# Mutating a minibinder against an archaeal MPN domain protein

The target was an MPN domain-containing protein from Candidatus Verstraetearchaeota, and the sequence used may be just one domain of it. The site combined an exposed strand edge with a largely hydrophobic surface. The 78-residue minibinder paired its third strand with that edge and laid its helix across the surface.

Target: MFKQVQISRDALEAFLEMCREMYPNENIMLIRGKIKGDKAVVSEFLIPPFSTYGKGFSGFSTHMIPFDLSIIGVAHSHPSGNASPSTEDLNYFYGRLMIIAGWPYAERDIRAYNSKGERLDITIL

Starting binder: NDEPDIPEGFEALETVKETFISESGEEITVFISAVRDENGKLYAAIELRKAPDAPLDPDQQMEIIKIMFELQDKFLNQ

Predicted structure:
């Protein structure tokens, strides 16, 4: 199991800016990256296809999302400032990587976890 | 109806139906289907049927993401 997460600075700043724009609502994004040996290399954060539901839509809608193996996890924000995973975060964990940013969403406010909830080291490239 | 509306040209391989209850008590029904087009390419078809102006909360969004990728793992590993 990998022990380190490497995140490009540009991707990290884009994620944190979206977290600030969404405050006080939670921001949820998909993590694109690759697992290389003992590292996860994160290249970008993507808006989920259904994140616009309820922002001007009523009724129902359908989204066609190609299967994509470059999506390795999910990132989200905690407006409370607590960057620890909740029980629900762990229950709904998908993939190999979870990234959580706590308010006020500075670089020091992010944490990374594996699927067992164990904290991973972060290196900003 | 109680079945997903699969777009023309796609074959449904498996569908998961989830029912969420919003904080106001409104029912939100979601169909998450693994579908294949005529060229064999695979997709998740996600259809939400919910009360007007009832947005998904974060936990509901996370559950949909989890189901979508569980279907991906099932059909890309077979």
């Amino acid at each position: 199991m990998f022990k380190q997460v490497q995140i490009s600075r540009d991707a990290l700043e884009a994620f944190l800016e979206m977290c600030r724009e969404m405050y006080p609502n939670e921001n949820i994004m998909l993590i694109r990256g690759k697992i290389k040996g003992d590292k996860a290399v994160v290249s970008e954060f993507l808006i989920p296809p259904f994140s616009t539901y309820g922002k001007g839509f009523s009724g129902f809608s359908t989204h066609m999302i190609p299967f994509d193996l470059s999506i390795i996890g999910v990132a989200h924000s905690h407006p409370s400032g607590n960057a620890s995973p909740s029980t629900e975060d762990l229950n709904y964990f998908y993939g190999r990587l979870m990234i959580i940013a706590g308010w006020p969403y500075a670089e020091r406010d992010i944490r990374a976890y594996n699927s067992k909830g164990e904290r991973l080291d972060i290196t900003i490239l | 109806n109680d079945e997903p509306d699969i777009p023309e040209g796609f074959e449904a391989l498996e569908t998961v139906k989830e029912t969420f209850i919003s904080e106001s008590g409104e029912e939100i029904t979601v169909f998450i289907s693994a579908v294949r087009d005529e060229n064999g390419k695979l997709y998740a078809a996600i259809e939400l049927r919910k009360a007007p102006d009832a947005p998904l909360d974060p936990d509901q969004q996370m559950e949909i993401i989890k189901i979508m990728f569980e279907l991906q793992d099932k059909f890309l590993n077979q």

All structures and binding effects here were computed, not measured in a lab. Each design was made from, and compared with, the best one so far, called the working design. Target residues are labelled as such, and all others belong to the binder.

## Design 1: I46V

Owing to I46V, the modelled complex weakened. On the pairing strand, I46 had touched target F50 and I65. Valine, one carbon smaller, kept the backbone hydrogen bond to target H63 but reached neither side chain. That lost packing may explain the drop, although the helix also lost contacts with target E88 and Y92. The starting binder remained the working design.

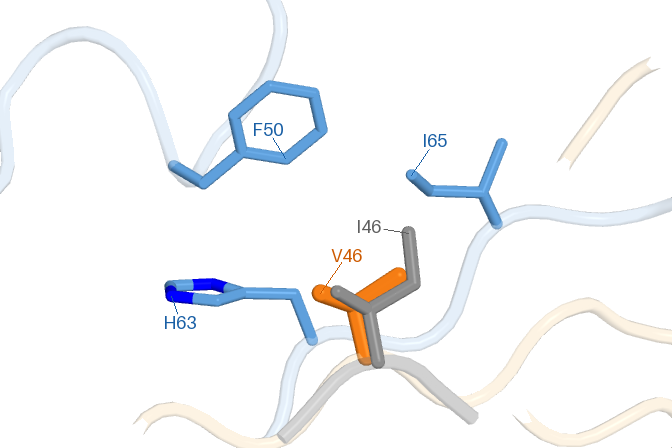
I46V beside target F50, H63 and I65, with the old side chain gray, the new one orange and target residues blue. Throughout, dashed lines are the polar contacts of just the one model drawn; the description keeps to bonds found in a majority of the models.

## Design 2: L76M

Computationally, the binder carrying L76M bound comparably to the working design. Near the end of the helix, leucine and methionine both rested against target F67 and L69, so one greasy side chain apparently stood in for another. Leucine stayed.

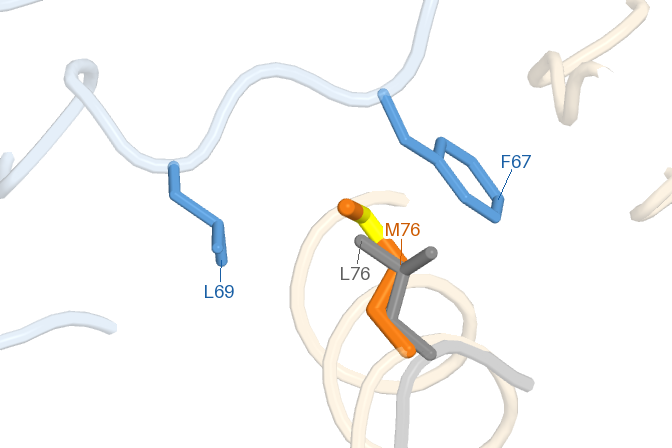
L76M with target F67 and L69.

## Design 3: Q61I

The Q61I variant was predicted to bind more tightly than the working design. This helix position kept its contact with target I28 and traded target F50 for S51. Isoleucine probably suited these mostly nonpolar surroundings better than an amide, which is costly to bury without a hydrogen-bond partner. Elsewhere, contacts formed with target S58 and F60, while I46 lost touch with target I65. Q61I was carried forward.

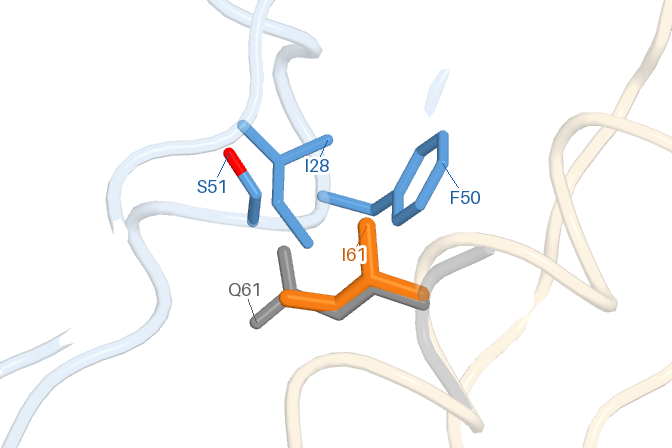
Q61I among target I28, F50 and S51.

## Design 4: A45Q, I46V and K50A

Assessed for binding, the variant with A45Q, I46V and K50A was predicted to hold the target more strongly. Q45 reached target T62 in addition to target M64, which alanine had already touched. In the loop, A50 preserved lysine's contacts with target Y53 and G59 and added a backbone hydrogen bond to that tyrosine.

V46 kept target F50 and H63. With the target I65 contact already gone, valine may have had less to lose than in design 1. No single mutation could be credited, and all three entered the working design.

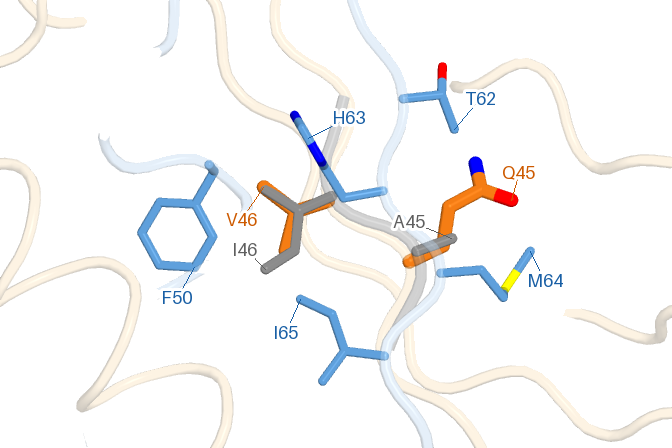
I46V and A45Q with target F50, T62, H63, M64 and I65.

## Design 5: L48F, I65L and L76F

Predicted affinity after L48F, I65L and L76F was reduced. On the strand, F48 added target F50 and H63 to its contact with target Y53. On the helix, L65 added target P48, and F76 kept leucine's partners. However, V46 lost target F50, so the added bulk may have disturbed existing packing. The set was dropped.

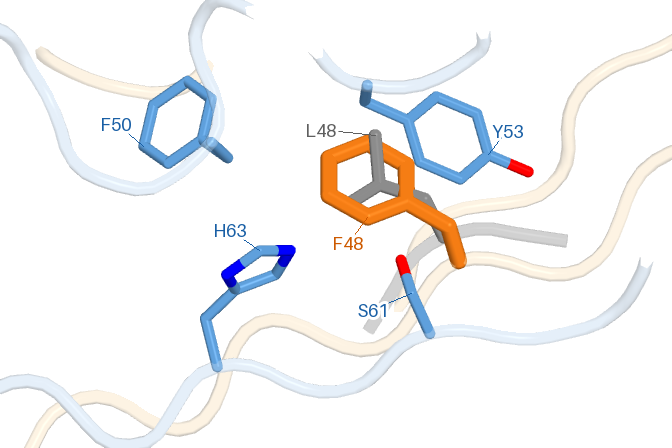
L48F near target F50, Y53, S61 and H63.

## Design 6: L48I, D57T and L76M

With L48I, D57T and L76M, the modelled complex held together about as before. I48 retained the backbone bond to target S61 but no longer touched target Y53, suggesting that this packing was dispensable. Loop position 57 had no lasting target contact either way, and M76 again matched leucine's contacts. None was kept.

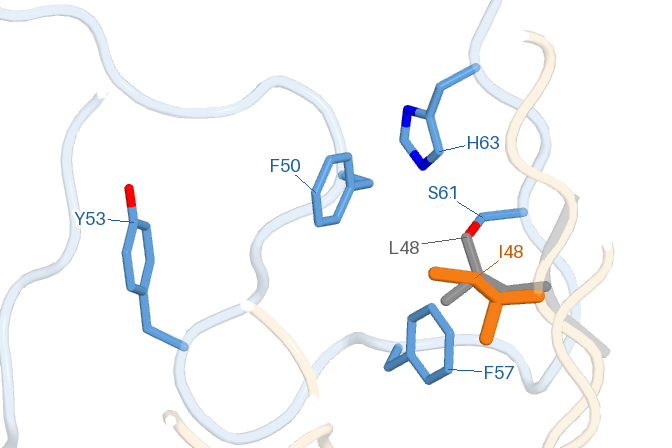
L48I with target F50, Y53, F57, S61 and H63.

## Design 7: E26D, L48I and D59K

Computationally, the binder carrying E26D, L48I and D59K was on a par with the working design, which stayed. Position 26 lay off the interface, and I48 exchanged target Y53 for F57. On the helix, K59 formed a salt bridge with target E88, while D73 lost its hydrogen bond to target Y94. The changes may have cancelled, or the charge pair may have been worth little in water.

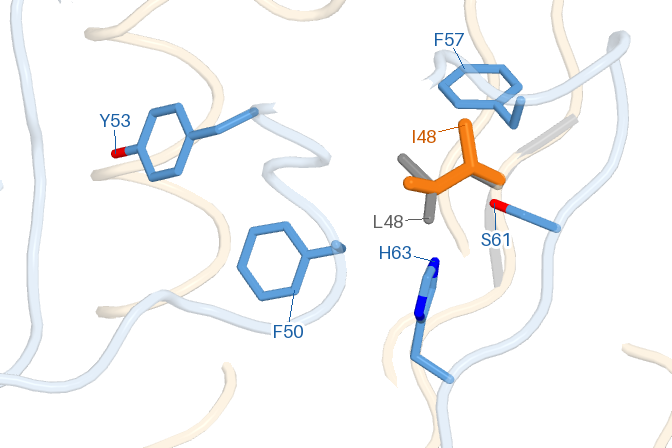
L48I amid target residues including Y53, F57 and S61.

## Design 8: F10Y

The F10Y variant was expected to bind about as well as the working design. Either ring on this first-strand position leaned on target M64, and the added hydroxyl found no partner on the target. Phenylalanine was retained.

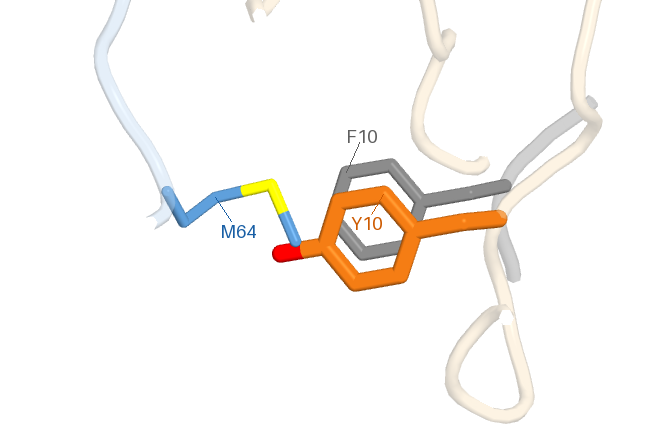
F10Y next to target M64.

## Design 9: L42V, M62F and Q72W

When binding was computed for L42V, M62F and Q72W, the variant came out far weaker and was discarded. V42 preserved the strand's contacts with target F67. On the helix, F62 reached beyond target I28 to target V74 and H76. W72 gained hydrophobic neighbours but gave up glutamine's hydrogen bond to the target D68 backbone, and D73's bond to target Y94 also disappeared. Lost polar bonds or crowding could have outweighed the extra packing, but the mutations were not tested separately.

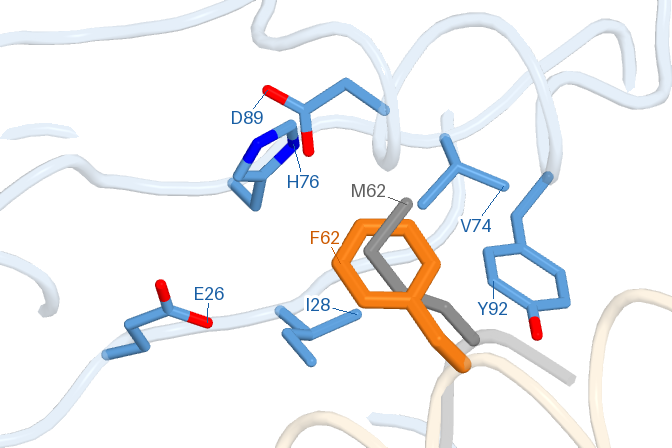
M62F with target residues including I28, V74 and H76.

## Design 10: A34G, A54L and D73N

Predicted affinity after A34G, A54L and D73N was essentially unchanged. Before and after, strand position 34 only grazed target F67, as loop position 54 did target Y53 and G54. N73 kept the hydrogen bond to target Y94 and also lay against it, so that bond did not seem to need a charge. The mutations were not adopted.

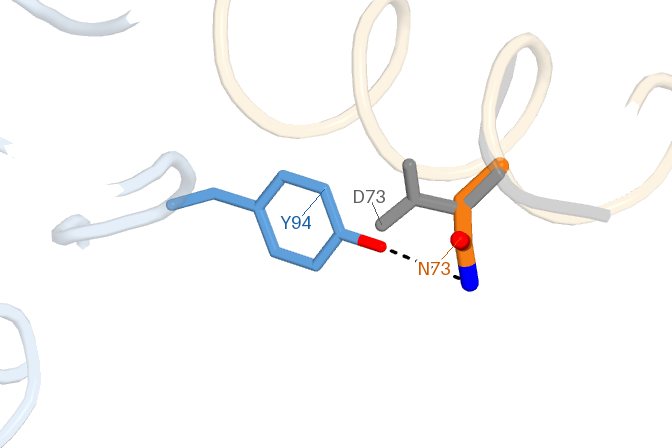
D73N beside target Y94.

## Design 11: L48S, I65L and K66M

Following L48S, I65L and K66M, the modelled complex was about as stable as before. S48 traded packing against target Y53 for another hydrogen bond to target S61, and L65 again added target P48. M66 lost lysine's bond to the target N91 backbone but touched target Y94, whose bond with D73 disappeared. Gains and losses plausibly balanced, and the working design stood.

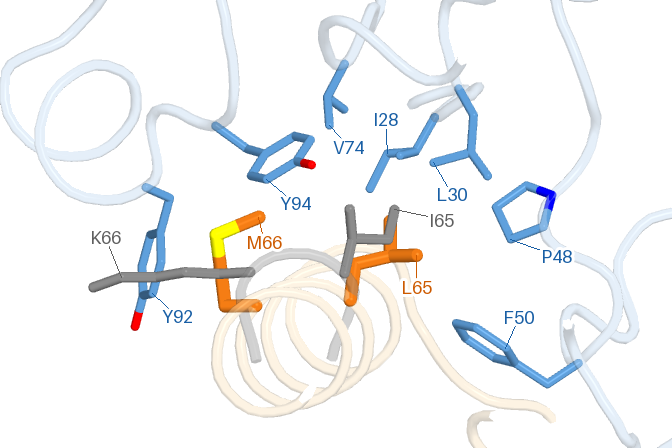
I65L and K66M with target residues including L30, P48, F50, Y92 and Y94.

## Design 12: F69Y

In the calculations, the F69Y binder bound comparably to the working design. This helix ring stayed against target I71 and Y94 and also reached target L30, but made no hydrogen bond to the target. The extra contact brought no evident benefit, so F69 remained.

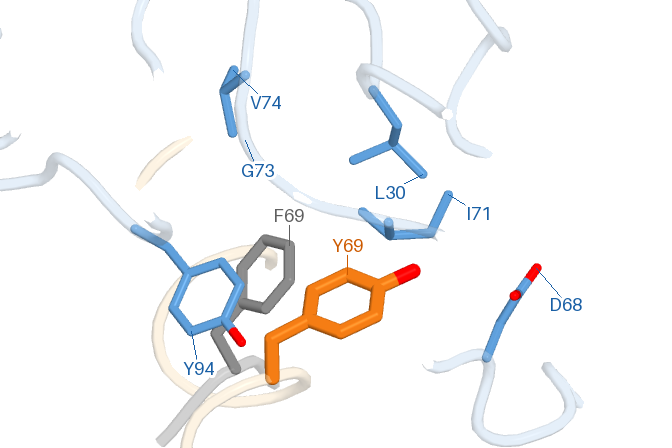
F69Y among target residues including L30, I71 and Y94.

## Design 13: Q72F

The Q72F variant was predicted to bind far less tightly and was rejected. Phenylalanine still touched target F67, but its side chain could not hydrogen-bond to the target D68 backbone. Packing around target F67 also shifted from L42 and L76 to M68 and F69. This single mutation pointed to glutamine's polar tip, its slimmer shape or both as important, and suggested that Q72W had contributed to the drop in design 9.

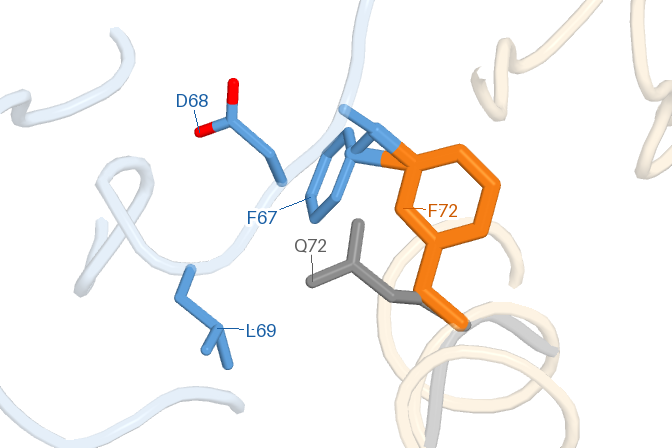
Q72F with target F67, D68 and L69.

## Design 14: E70Q

Assessed computationally, the E70Q variant bound about as strongly as the working design. Glutamate had only brushed target Y94 from the helix, whereas neutral glutamine settled against it. The contact seemed too peripheral to matter, and E70 stayed.

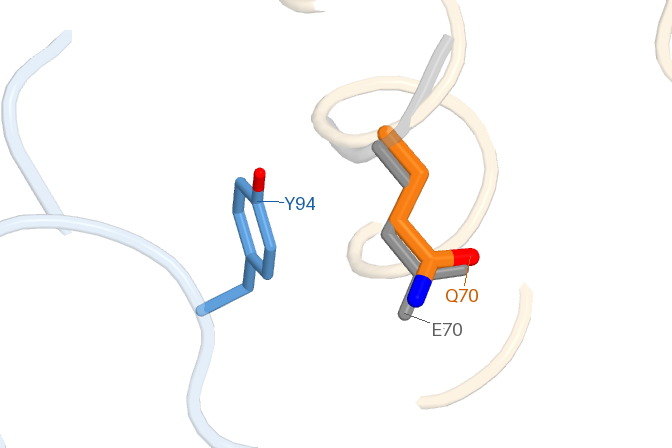
E70Q near target Y94.

## Design 15: V46Y, A50L and D59Y

Predicted affinity after V46Y, A50L and D59Y fell sharply. Y46 reached target I65, but M68 lost its own contact with that residue. L50 lacked alanine's backbone hydrogen bond to target Y53, while Y59 gained hydrogen bonds to target S86 and D89. Crowding at 46 and the lost loop bond were both plausible causes, though neither was isolated. All three mutations were left behind.

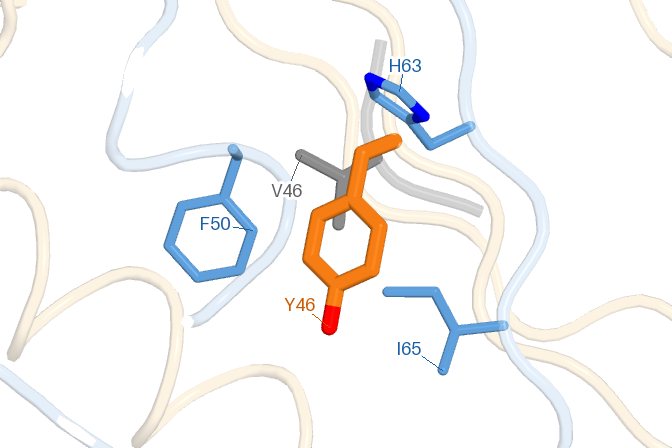
V46Y beside target F50, H63 and I65.

## Design 16: E63Y

With E63Y, the modelled complex held about as well as before. Both side chains lay against target Y92, so the ring found no new partner, and nearby K66 lost its bond to the target N91 backbone. The mutation was not kept.

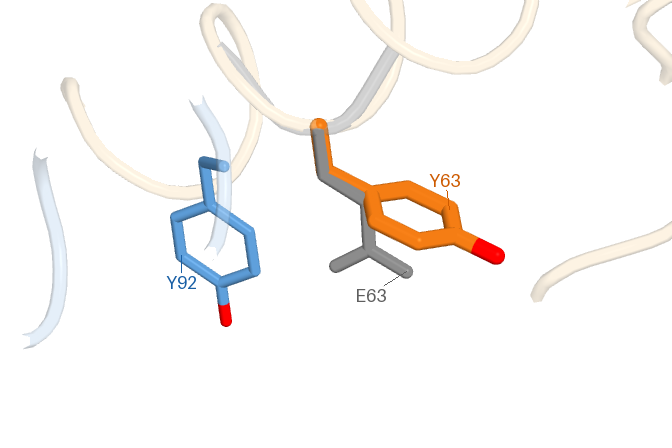
E63Y with target Y92.

## The final design

Design 4 was the best overall. It carried A45Q, I46V, K50A and Q61I and was predicted to bind far better than the starting binder.

Final binder: NDEPDIPEGFEALETVKETFISESGEEITVFISAVRDENGKLYAQVELRAAPDAPLDPDQIMEIIKIMFELQDKFLNQ

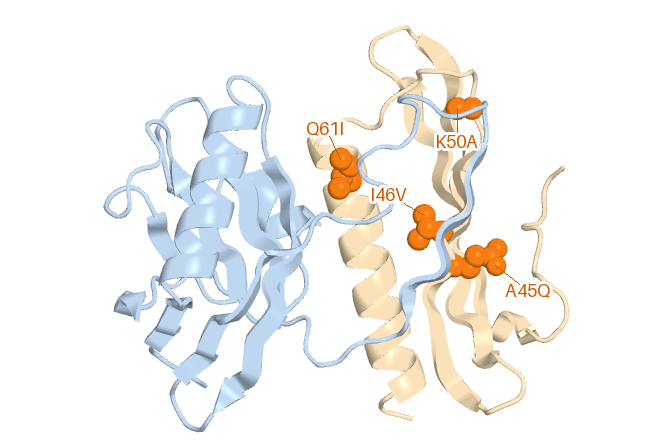
The whole final complex, with the target pale blue, the binder pale orange and the side chains changed from the start as orange spheres.

## What this target wants from a binder

The predictions favored a strand and adjoining loop whose backbone at 42, 44, 46, 48 and 50 paired with target F67, I65, H63, S61 and G59, while F10, Y43 and Q45 covered target M64. Glutamine at 45, valine at 46 and alanine at 50 were favored as a set, although valine alone weakened predicted binding in the starting design.

On the helix, the predictions favored isoleucine over glutamine at 61. Hydrophobic M62, I64, I65, M68, F69 and L76 covered the surface formed by target I28, L30, F50, I65, F67 and I71. Among these greasy residues, position 72 did best as glutamine, bonded to the target D68 backbone.

The clearest thing to avoid was an aromatic residue at 72. Rings at 46, 48, 62 and 76 were also suspect, though tested only in combinations. Single swaps at 10, 63, 69 and 70, and methionine at 76, were tolerated without gain. Overall, the predictions favored compact packing that preserved the strand pairing and the Q72 bond over simply adding bulk and contacts.